Scientist: The target is ParE, the toxin of a type II parDE toxin-antitoxin system from Bacillota. Its sequence is: MRIEISRQAEKDLAKIEMPIRKRIIKELLDLENSLAGKDIKKLKGEIDRWRLRVGDYHIIMTIDQDKVIILVLHIGHRREIYR

The starting design is a 126-residue nanobody: QVQLQESGGGLVMTGGSLRLSCAVSGRSISFYIIAWFRQAPGKEREFVSGMSWSSGTEYSADSVKDRFTISRDKTKNTVYLQMNSLKPEDTAVYYCAAILLVWLDYYPADGGYTYWGQGTQVTVSS

Structure prediction before any mutation:
Amino acid sequence: MRIEISRQAEKDLAKIEMPIRKRIIKELLDLENSLAGKDIKKLKGEIDRWRLRVGDYHIIMTIDQDKVIILVLHIGHRREIYR
Amino acid sequence: QVQLQESGGGLVMTGGSLRLSCAVSGRSISFYIIAWFRQAPGKEREFVSGMSWSSGTEYSADSVKDRFTISRDKTKNTVYLQMNSLKPEDTAVYYCAAILLVWLDYYPADGGYTYWGQGTQVTVSS
Repeated sequence: MRIEISRQAEKDLAKIEMPIRKRIIKELLDLENSLAGKDIKKLKGEIDRWRLRVGDYHIIMTIDQDKVIILVLHIGHRREIYR
Repeated sequence: QVQLQESGGGLVMTGGSLRLSCAVSGRSISFYIIAWFRQAPGKEREFVSGMSWSSGTEYSADSVKDRFTISRDKTKNTVYLQMNSLKPEDTAVYYCAAILLVWLDYYPADGGYTYWGQGTQVTVSS
């Protein structure tokens, strides 16, 4: 599975403090190898929207219809991210 | 692991142009900034231009930002450096390097880059 990072998600990463940013990127690197053991949920009421949780942060993603590419749409603190 | 191979160097006259290529291979390349560095004889290696592989966000040193353009072609897994209006002071070995995206809000110095190519010589003559 290949992961692509959107411009918005890259902007979001830049606002996140270095220790947490590093942890998020490590988790996304691991996700490219395996989905097993990851805190991932499909979001209800949204077409092709998935949430990966890393600590207090949510990573909002789509899975390409080919199921080969995961696009990271945005990243935010769980209390501040709704879609 | 990321592997990098530069090509496209050569001899060019002052005012001329060259296009350098960096072939990128390996896993997880979407998480990397790919950058060009250069080193002239007797000088320290210096940052030239870099680009986030996935988003395409660019960073360039002030000394080259109006003459050099970085780009990439995802279908060819290649990063390019288009060098225009070349000057003798641009003569150097040019290196392609890669670092994890965690550094995207800092202008990179060479001390953080993990993977390096072997370099390609650019010589600008009068």

How does it sit on the toxin?

Colleague: All the structures and binding effects here are inferred by computation, not observed in experiments. Numbering is sequential along each chain rather than by an antibody scheme.

In CDR1, the binder's F31 rests on a hydrophobic patch formed by target I3, I5, L28 and L29. CDR2 offers small polar residues to target E4, I5, R7 and E10, and framework K74 forms a salt bridge with E4. CDR3 lies across a helical surface that includes target A14, M18, R21, K22 and I25.

Scientist: What does the first round, V102->L in CDR3, do?

Colleague: Predicted affinity decreases. Valine lies against target R21, K22 and I25, with a backbone hydrogen bond to R21. Leucine keeps that bond but trades packing against R21 for M18, and binder T57 loses its hydrogen bond to target E10. The longer side chain may shift the fit, and the starting design remains the current lead.

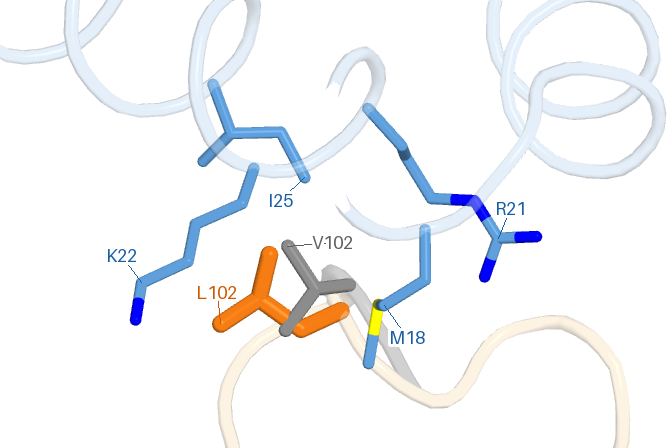
V102->L beside target M18, R21, K22 and I25, with the old side chain gray, the new one orange and target residues blue. Here and below, any dashes link polar atoms that lie close in one sampled model; the discussion ignores those that don't recur across predictions.

Scientist: What about G56->P in CDR2?

Colleague: It is predicted to bind far worse. Glycine only grazes target R7, and the variant has no reliable placement from which to read new contacts. Proline restricts the backbone and lacks an amide hydrogen, so it may prevent a loop shape that glycine allows.

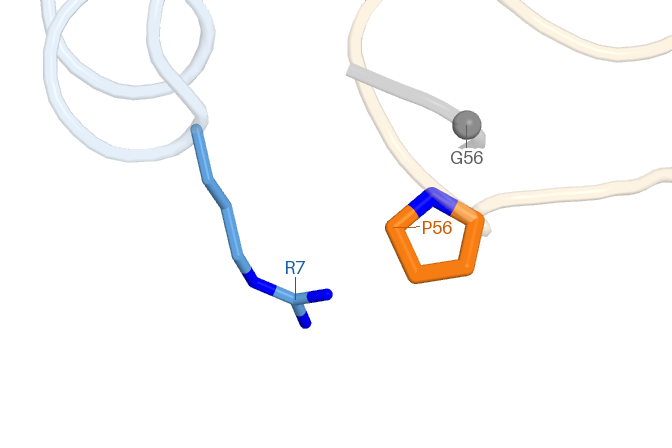
G56->P with target R7.

Scientist: And F31->Y in CDR1?

Colleague: The modelled interface deteriorates sharply. Phenylalanine nestles among target I3, I5, L28 and L29, whereas the tyrosine variant cannot be positioned with confidence. The only addition is a hydroxyl, which is probably costly to bury among these nonpolar side chains.

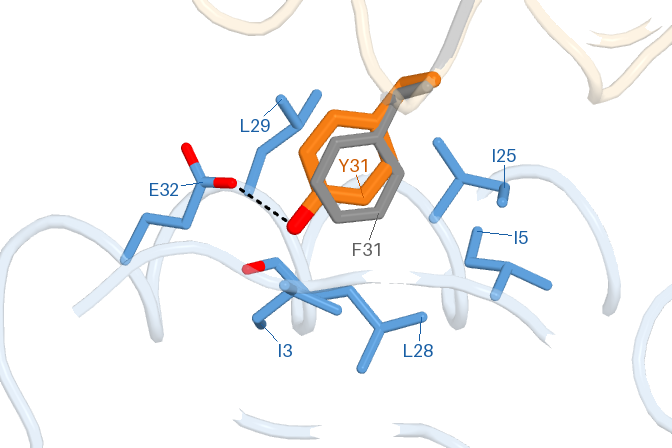
F31->Y amid target I3, I5, I25, L28, L29 and E32.

Scientist: How does S52->K in CDR2 fare?

Colleague: It scores far below the current lead. Serine hydrogen-bonds to target E10, and with lysine no dependable binding arrangement emerges. A positive charge near glutamate sounds attractive, but lysine may be too long for a place where serine already reaches.

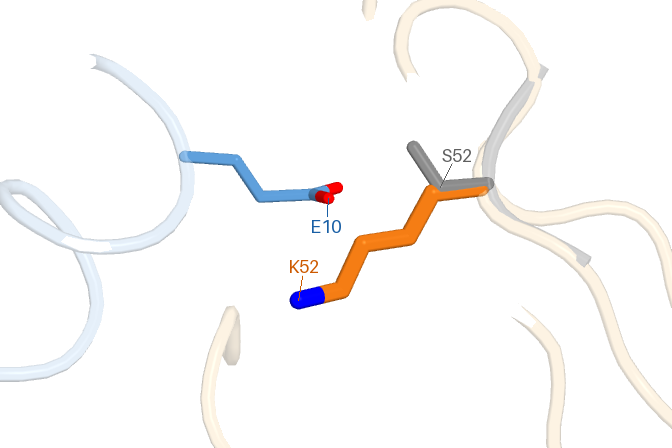
S52->K near target E10, with the variant laid onto the earlier design's pose.

Scientist: What happens with S55->D in the same loop?

Colleague: Predicted affinity decreases steeply. Serine lies against target R7, bonds to it through the backbone, and also hydrogen-bonds to target E10. The variant's placement is uncertain, but a plausible explanation is that aspartate replaces a hydrogen-bond donor with a charge that repels E10.

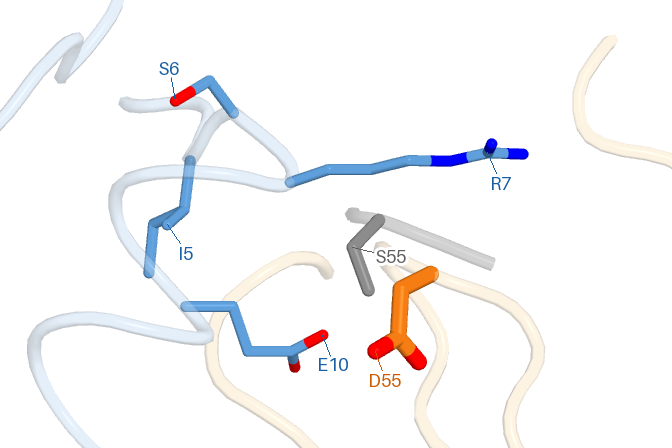
S55->D alongside target I5, S6, R7 and E10.

Scientist: Back in CDR1, what does S28->T do?

Colleague: This variant is predicted to bind worse. Serine's hydrogen bond to target E32 gives way to threonine resting against target L29. The hydroxyl is still there, but the added methyl may turn it away from its partner.

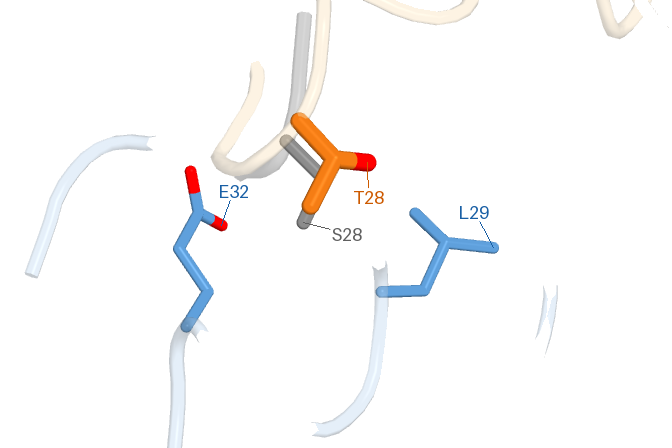
S28->T with target L29 and E32.

Scientist: How about D105->N in CDR3?

Colleague: Predicted affinity increases greatly, making this the current lead. Aspartate forms a salt bridge with target R21, while asparagine only brushes A14 and R21. Elsewhere, binder F31 gains contact with target E32, binder S55 makes a backbone-to-backbone hydrogen bond with target I5, and the backbone of binder G56 bonds to target R7. Binder T57 gives up its bonds to target R7 and E10.

The local contacts alone don't explain the gain. Perhaps stripping water from the aspartate costs more than its salt bridge repays, or the neutral residue lets the other loops settle better.

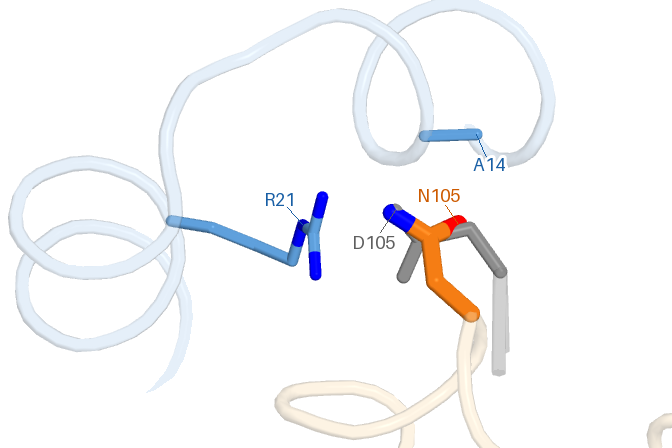
D105->N with target A14 and R21.

Scientist: With N105 carried forward, what does R27->Y in CDR1 do?

Colleague: It scores about level with the current lead and is not kept. Arginine hydrogen-bonds to target N33, while tyrosine finds no lasting partner, and binder F31 picks up contact with target I25. Either the arginine's bond matters little or the changes offset each other.

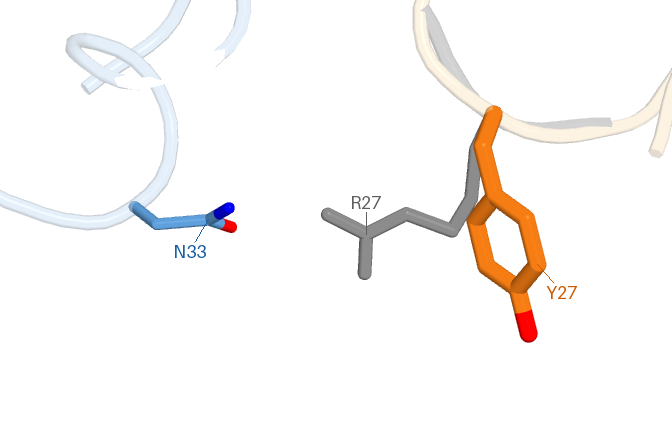
R27->Y near target N33.

Scientist: And L104->I in CDR3?

Colleague: The modelled interface improves, so this mutation joins N105 in the current lead. Leucine contacts target A14, whereas isoleucine fits against E10, A14 and R21. Binder N105 also gains a hydrogen bond to the backbone of target A14. The two side chains are the same size, which suggests that branching nearer the backbone suits this helical surface.

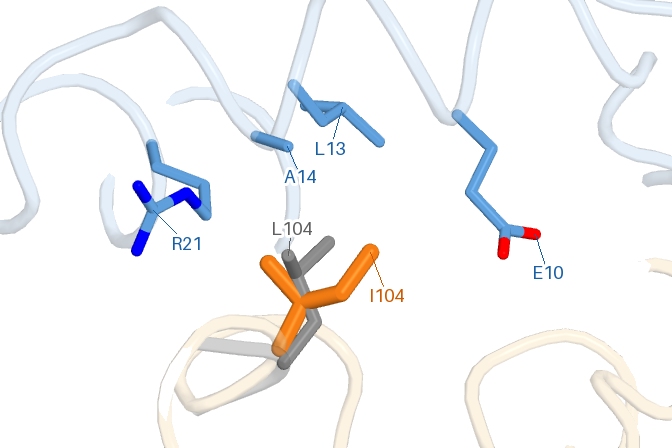
L104->I among target E10, L13, A14 and R21.

Scientist: What does V102->L do on this new background?

Colleague: It scores far below the current lead. Valine here touches target M18, K22 and I25, with its backbone bonded to R21. Leucine keeps these and adds packing against R21, but binder I104 loses its own contact with that arginine. Binder G56 and Y59 also lose their bonds to target R7 and E10 respectively, although binder S55 gains packing against E10. On both backgrounds, the extra bulk seems to disturb contacts elsewhere.

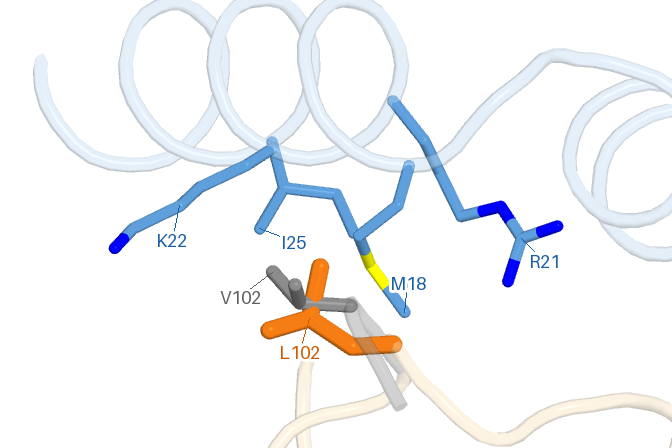
V102->L with target M18, R21, K22 and I25.

Scientist: What comes of S30->M in CDR1?

Colleague: There is a large decrease in predicted affinity. Serine hydrogen-bonds to the backbone of target I3, in a strand. Methionine instead lies against target R2 and E32, and binder F31 loses contact with E32. Binder S55 gains a backbone bond to target R7, but the new contacts apparently cannot replace a short polar link to the strand.

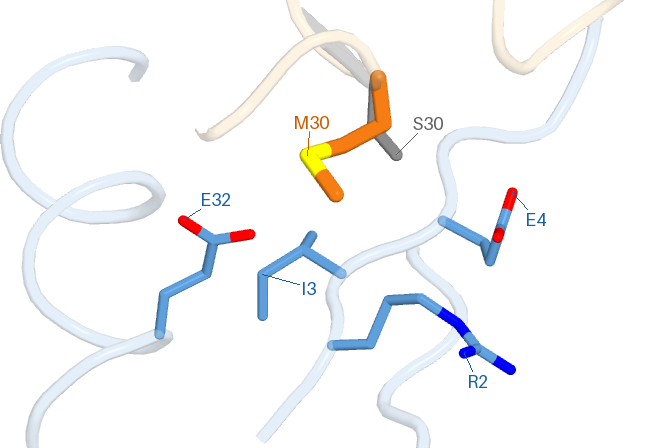
S30->M beside target R2, I3, E4 and E32.

Scientist: How does the round with I104->K in CDR3 go?

Colleague: The variant is predicted to bind much worse. Lysine forms a salt bridge with target E10 but gives up isoleucine's packing against E10, A14 and R21. The hydrogen bonds from binder G56, Y59 and N105 disappear too. A compact hydrophobic shape appears more useful here than a complementary charge.

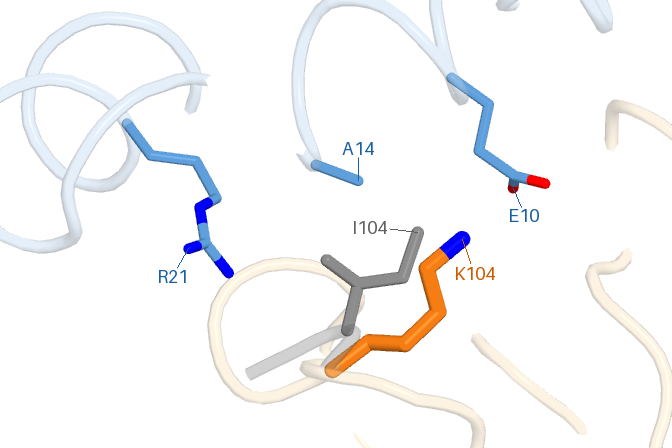
I104->K with target E10, A14 and R21.

Scientist: And next door, N105->I?

Colleague: The modelled interface deteriorates greatly. Asparagine's hydrogen bond to the backbone of target A14 is lost, and isoleucine hardly reaches A14 or R21. New contacts from binder F31 to target I25 and from binder T57 to target E10 don't compensate. Since both aspartate and isoleucine score below asparagine, the position seems to favor a side chain that is neutral but still polar.

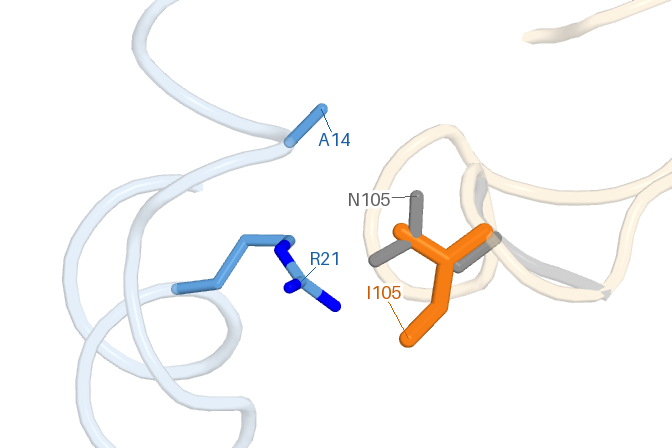
N105->I near target A14 and R21.

Scientist: Further along CDR3, what about A109->V?

Colleague: Predicted affinity is essentially unchanged, and alanine stays. Neither residue makes sustained contact with the target. Binder S55 gains a backbone bond to target R7, with no evident benefit.

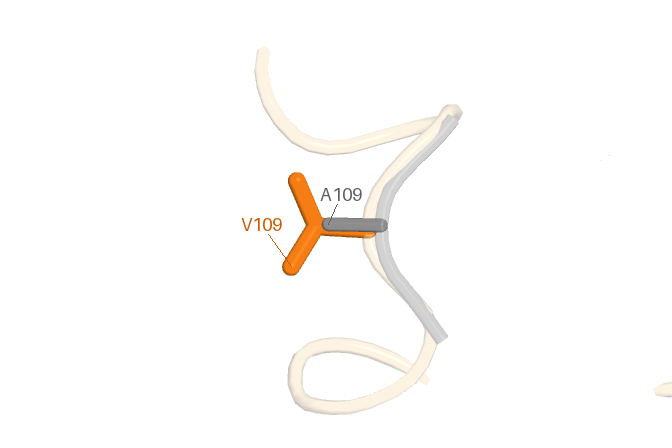
A109->V, with no target residue close enough to be drawn.

Scientist: What does G56->N in CDR2 do?

Colleague: It scores far below the current lead, where glycine's backbone hydrogen-bonds to target R7. Asparagine only skims R7, and binder Y59 loses its bond to target E10, though binder S55 gains packing there. Together with the proline result, this suggests that the loop needs glycine's small size or its unusual backbone freedom.

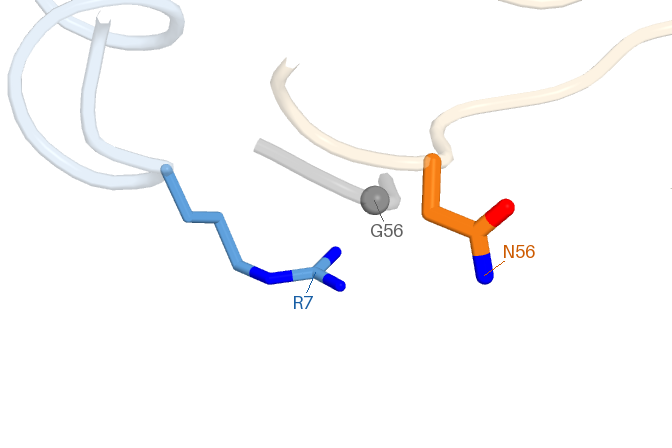
G56->N beside target R7.

Scientist: How about D110->A in CDR3?

Colleague: It is predicted to bind about as well as the current lead and is not carried forward. Neither aspartate nor alanine holds a contact with the target, so this charge probably contributes little to the interface.

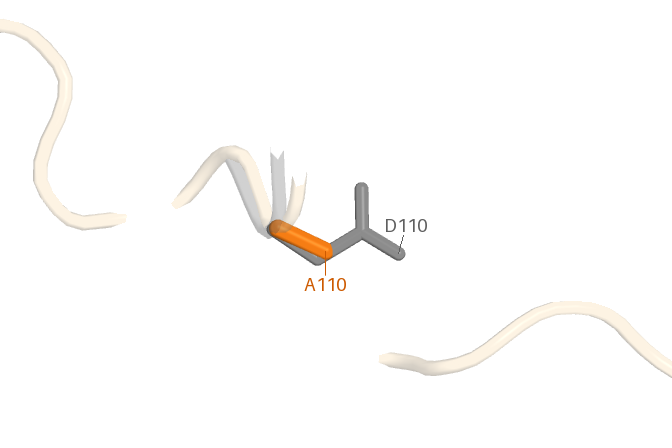
D110->A, with no target residue near enough to show.

Scientist: And S28->I in CDR1?

Colleague: Predicted affinity decreases. Like threonine, isoleucine leans on target L29 in place of serine's hydrogen bond to E32, and here binder F31 also loses contact with E32. Both branched replacements suggest that the polar bond is worth more than the added packing.

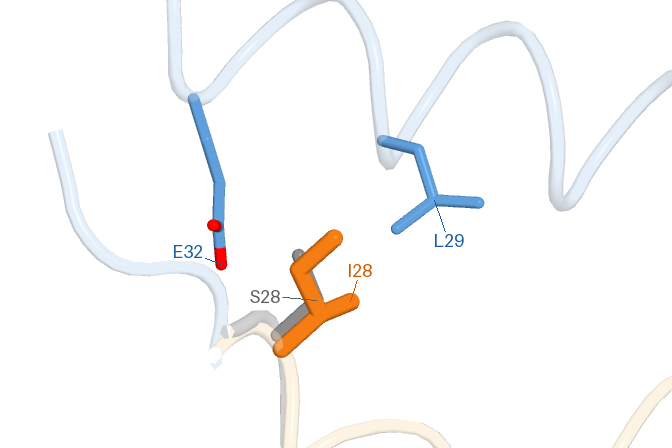
S28->I with target L29 and E32.

Scientist: What happens with S54->F in CDR2?

Colleague: The modelled interface deteriorates severely. Serine tucks against target I5 and hydrogen-bonds to its backbone and to target E4. Phenylalanine rests on target S6 instead. Binder K74 loses its salt bridge to target E4, and binder G56 and F31 lose their contacts with target R7 and E32 respectively. The ring probably cannot fit where serine does and displaces the binder from the strand.

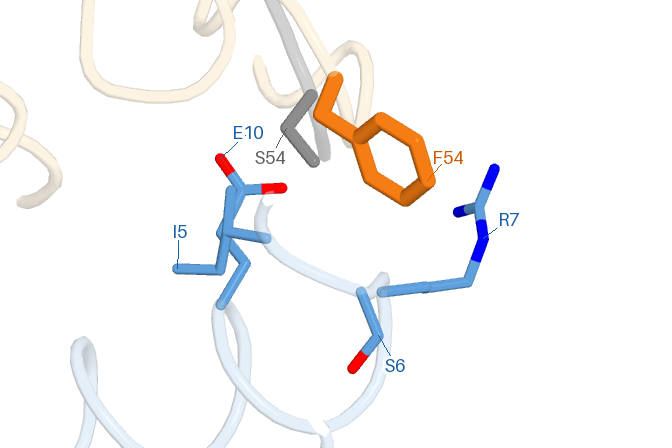
S54->F near target I5, S6, R7 and E10, with the old binder laid onto the new pose.

Scientist: Which design comes out best overall?

Colleague: The one carrying L104->I/D105->N, which is predicted to bind far better than the start and has a confidently modelled interface. Its sequence is: QVQLQESGGGLVMTGGSLRLSCAVSGRSISFYIIAWFRQAPGKEREFVSGMSWSSGTEYSADSVKDRFTISRDKTKNTVYLQMNSLKPEDTAVYYCAAILLVWINYYPADGGYTYWGQGTQVTVSS

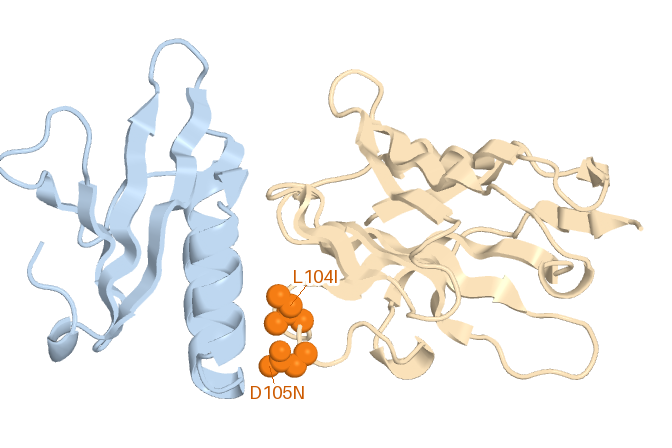
The whole final complex, with the target pale blue, the binder pale orange and the side chains changed by L104->I/D105->N as orange spheres.

Scientist: So what does this target want from a binder?

Colleague: The predictions favor small polar residues along the target's first strand and around its R7 and E10. Binder S30 and S54 bond to the strand's backbone, S52 and S55 bond to E10, and G56 reaches R7 through its own backbone. Binder Y59 and K74 add polar contacts, though neither is tested by mutation. In CDR1, the predictions prefer phenylalanine at 31 for the hydrophobic patch and serine at 28 for target E32.

On the helical surface, they favor compact, branched hydrophobic residues, with binder V102 against target M18, K22 and I25, and binder I104 against target E10, A14 and R21. Between them, the untested W103 contacts target M18. At binder position 105, they favor a neutral amide that can bond to the backbone of target A14.

They argue against added bulk at the binder's interface serines, G56 or V102, a hydroxyl on F31, and a negative charge at 55. Salt bridges are no guarantee either, since the charged residues that form them at 104 and 105 score far below isoleucine and asparagine. The mutations at 27, 109 and 110 make little predicted difference.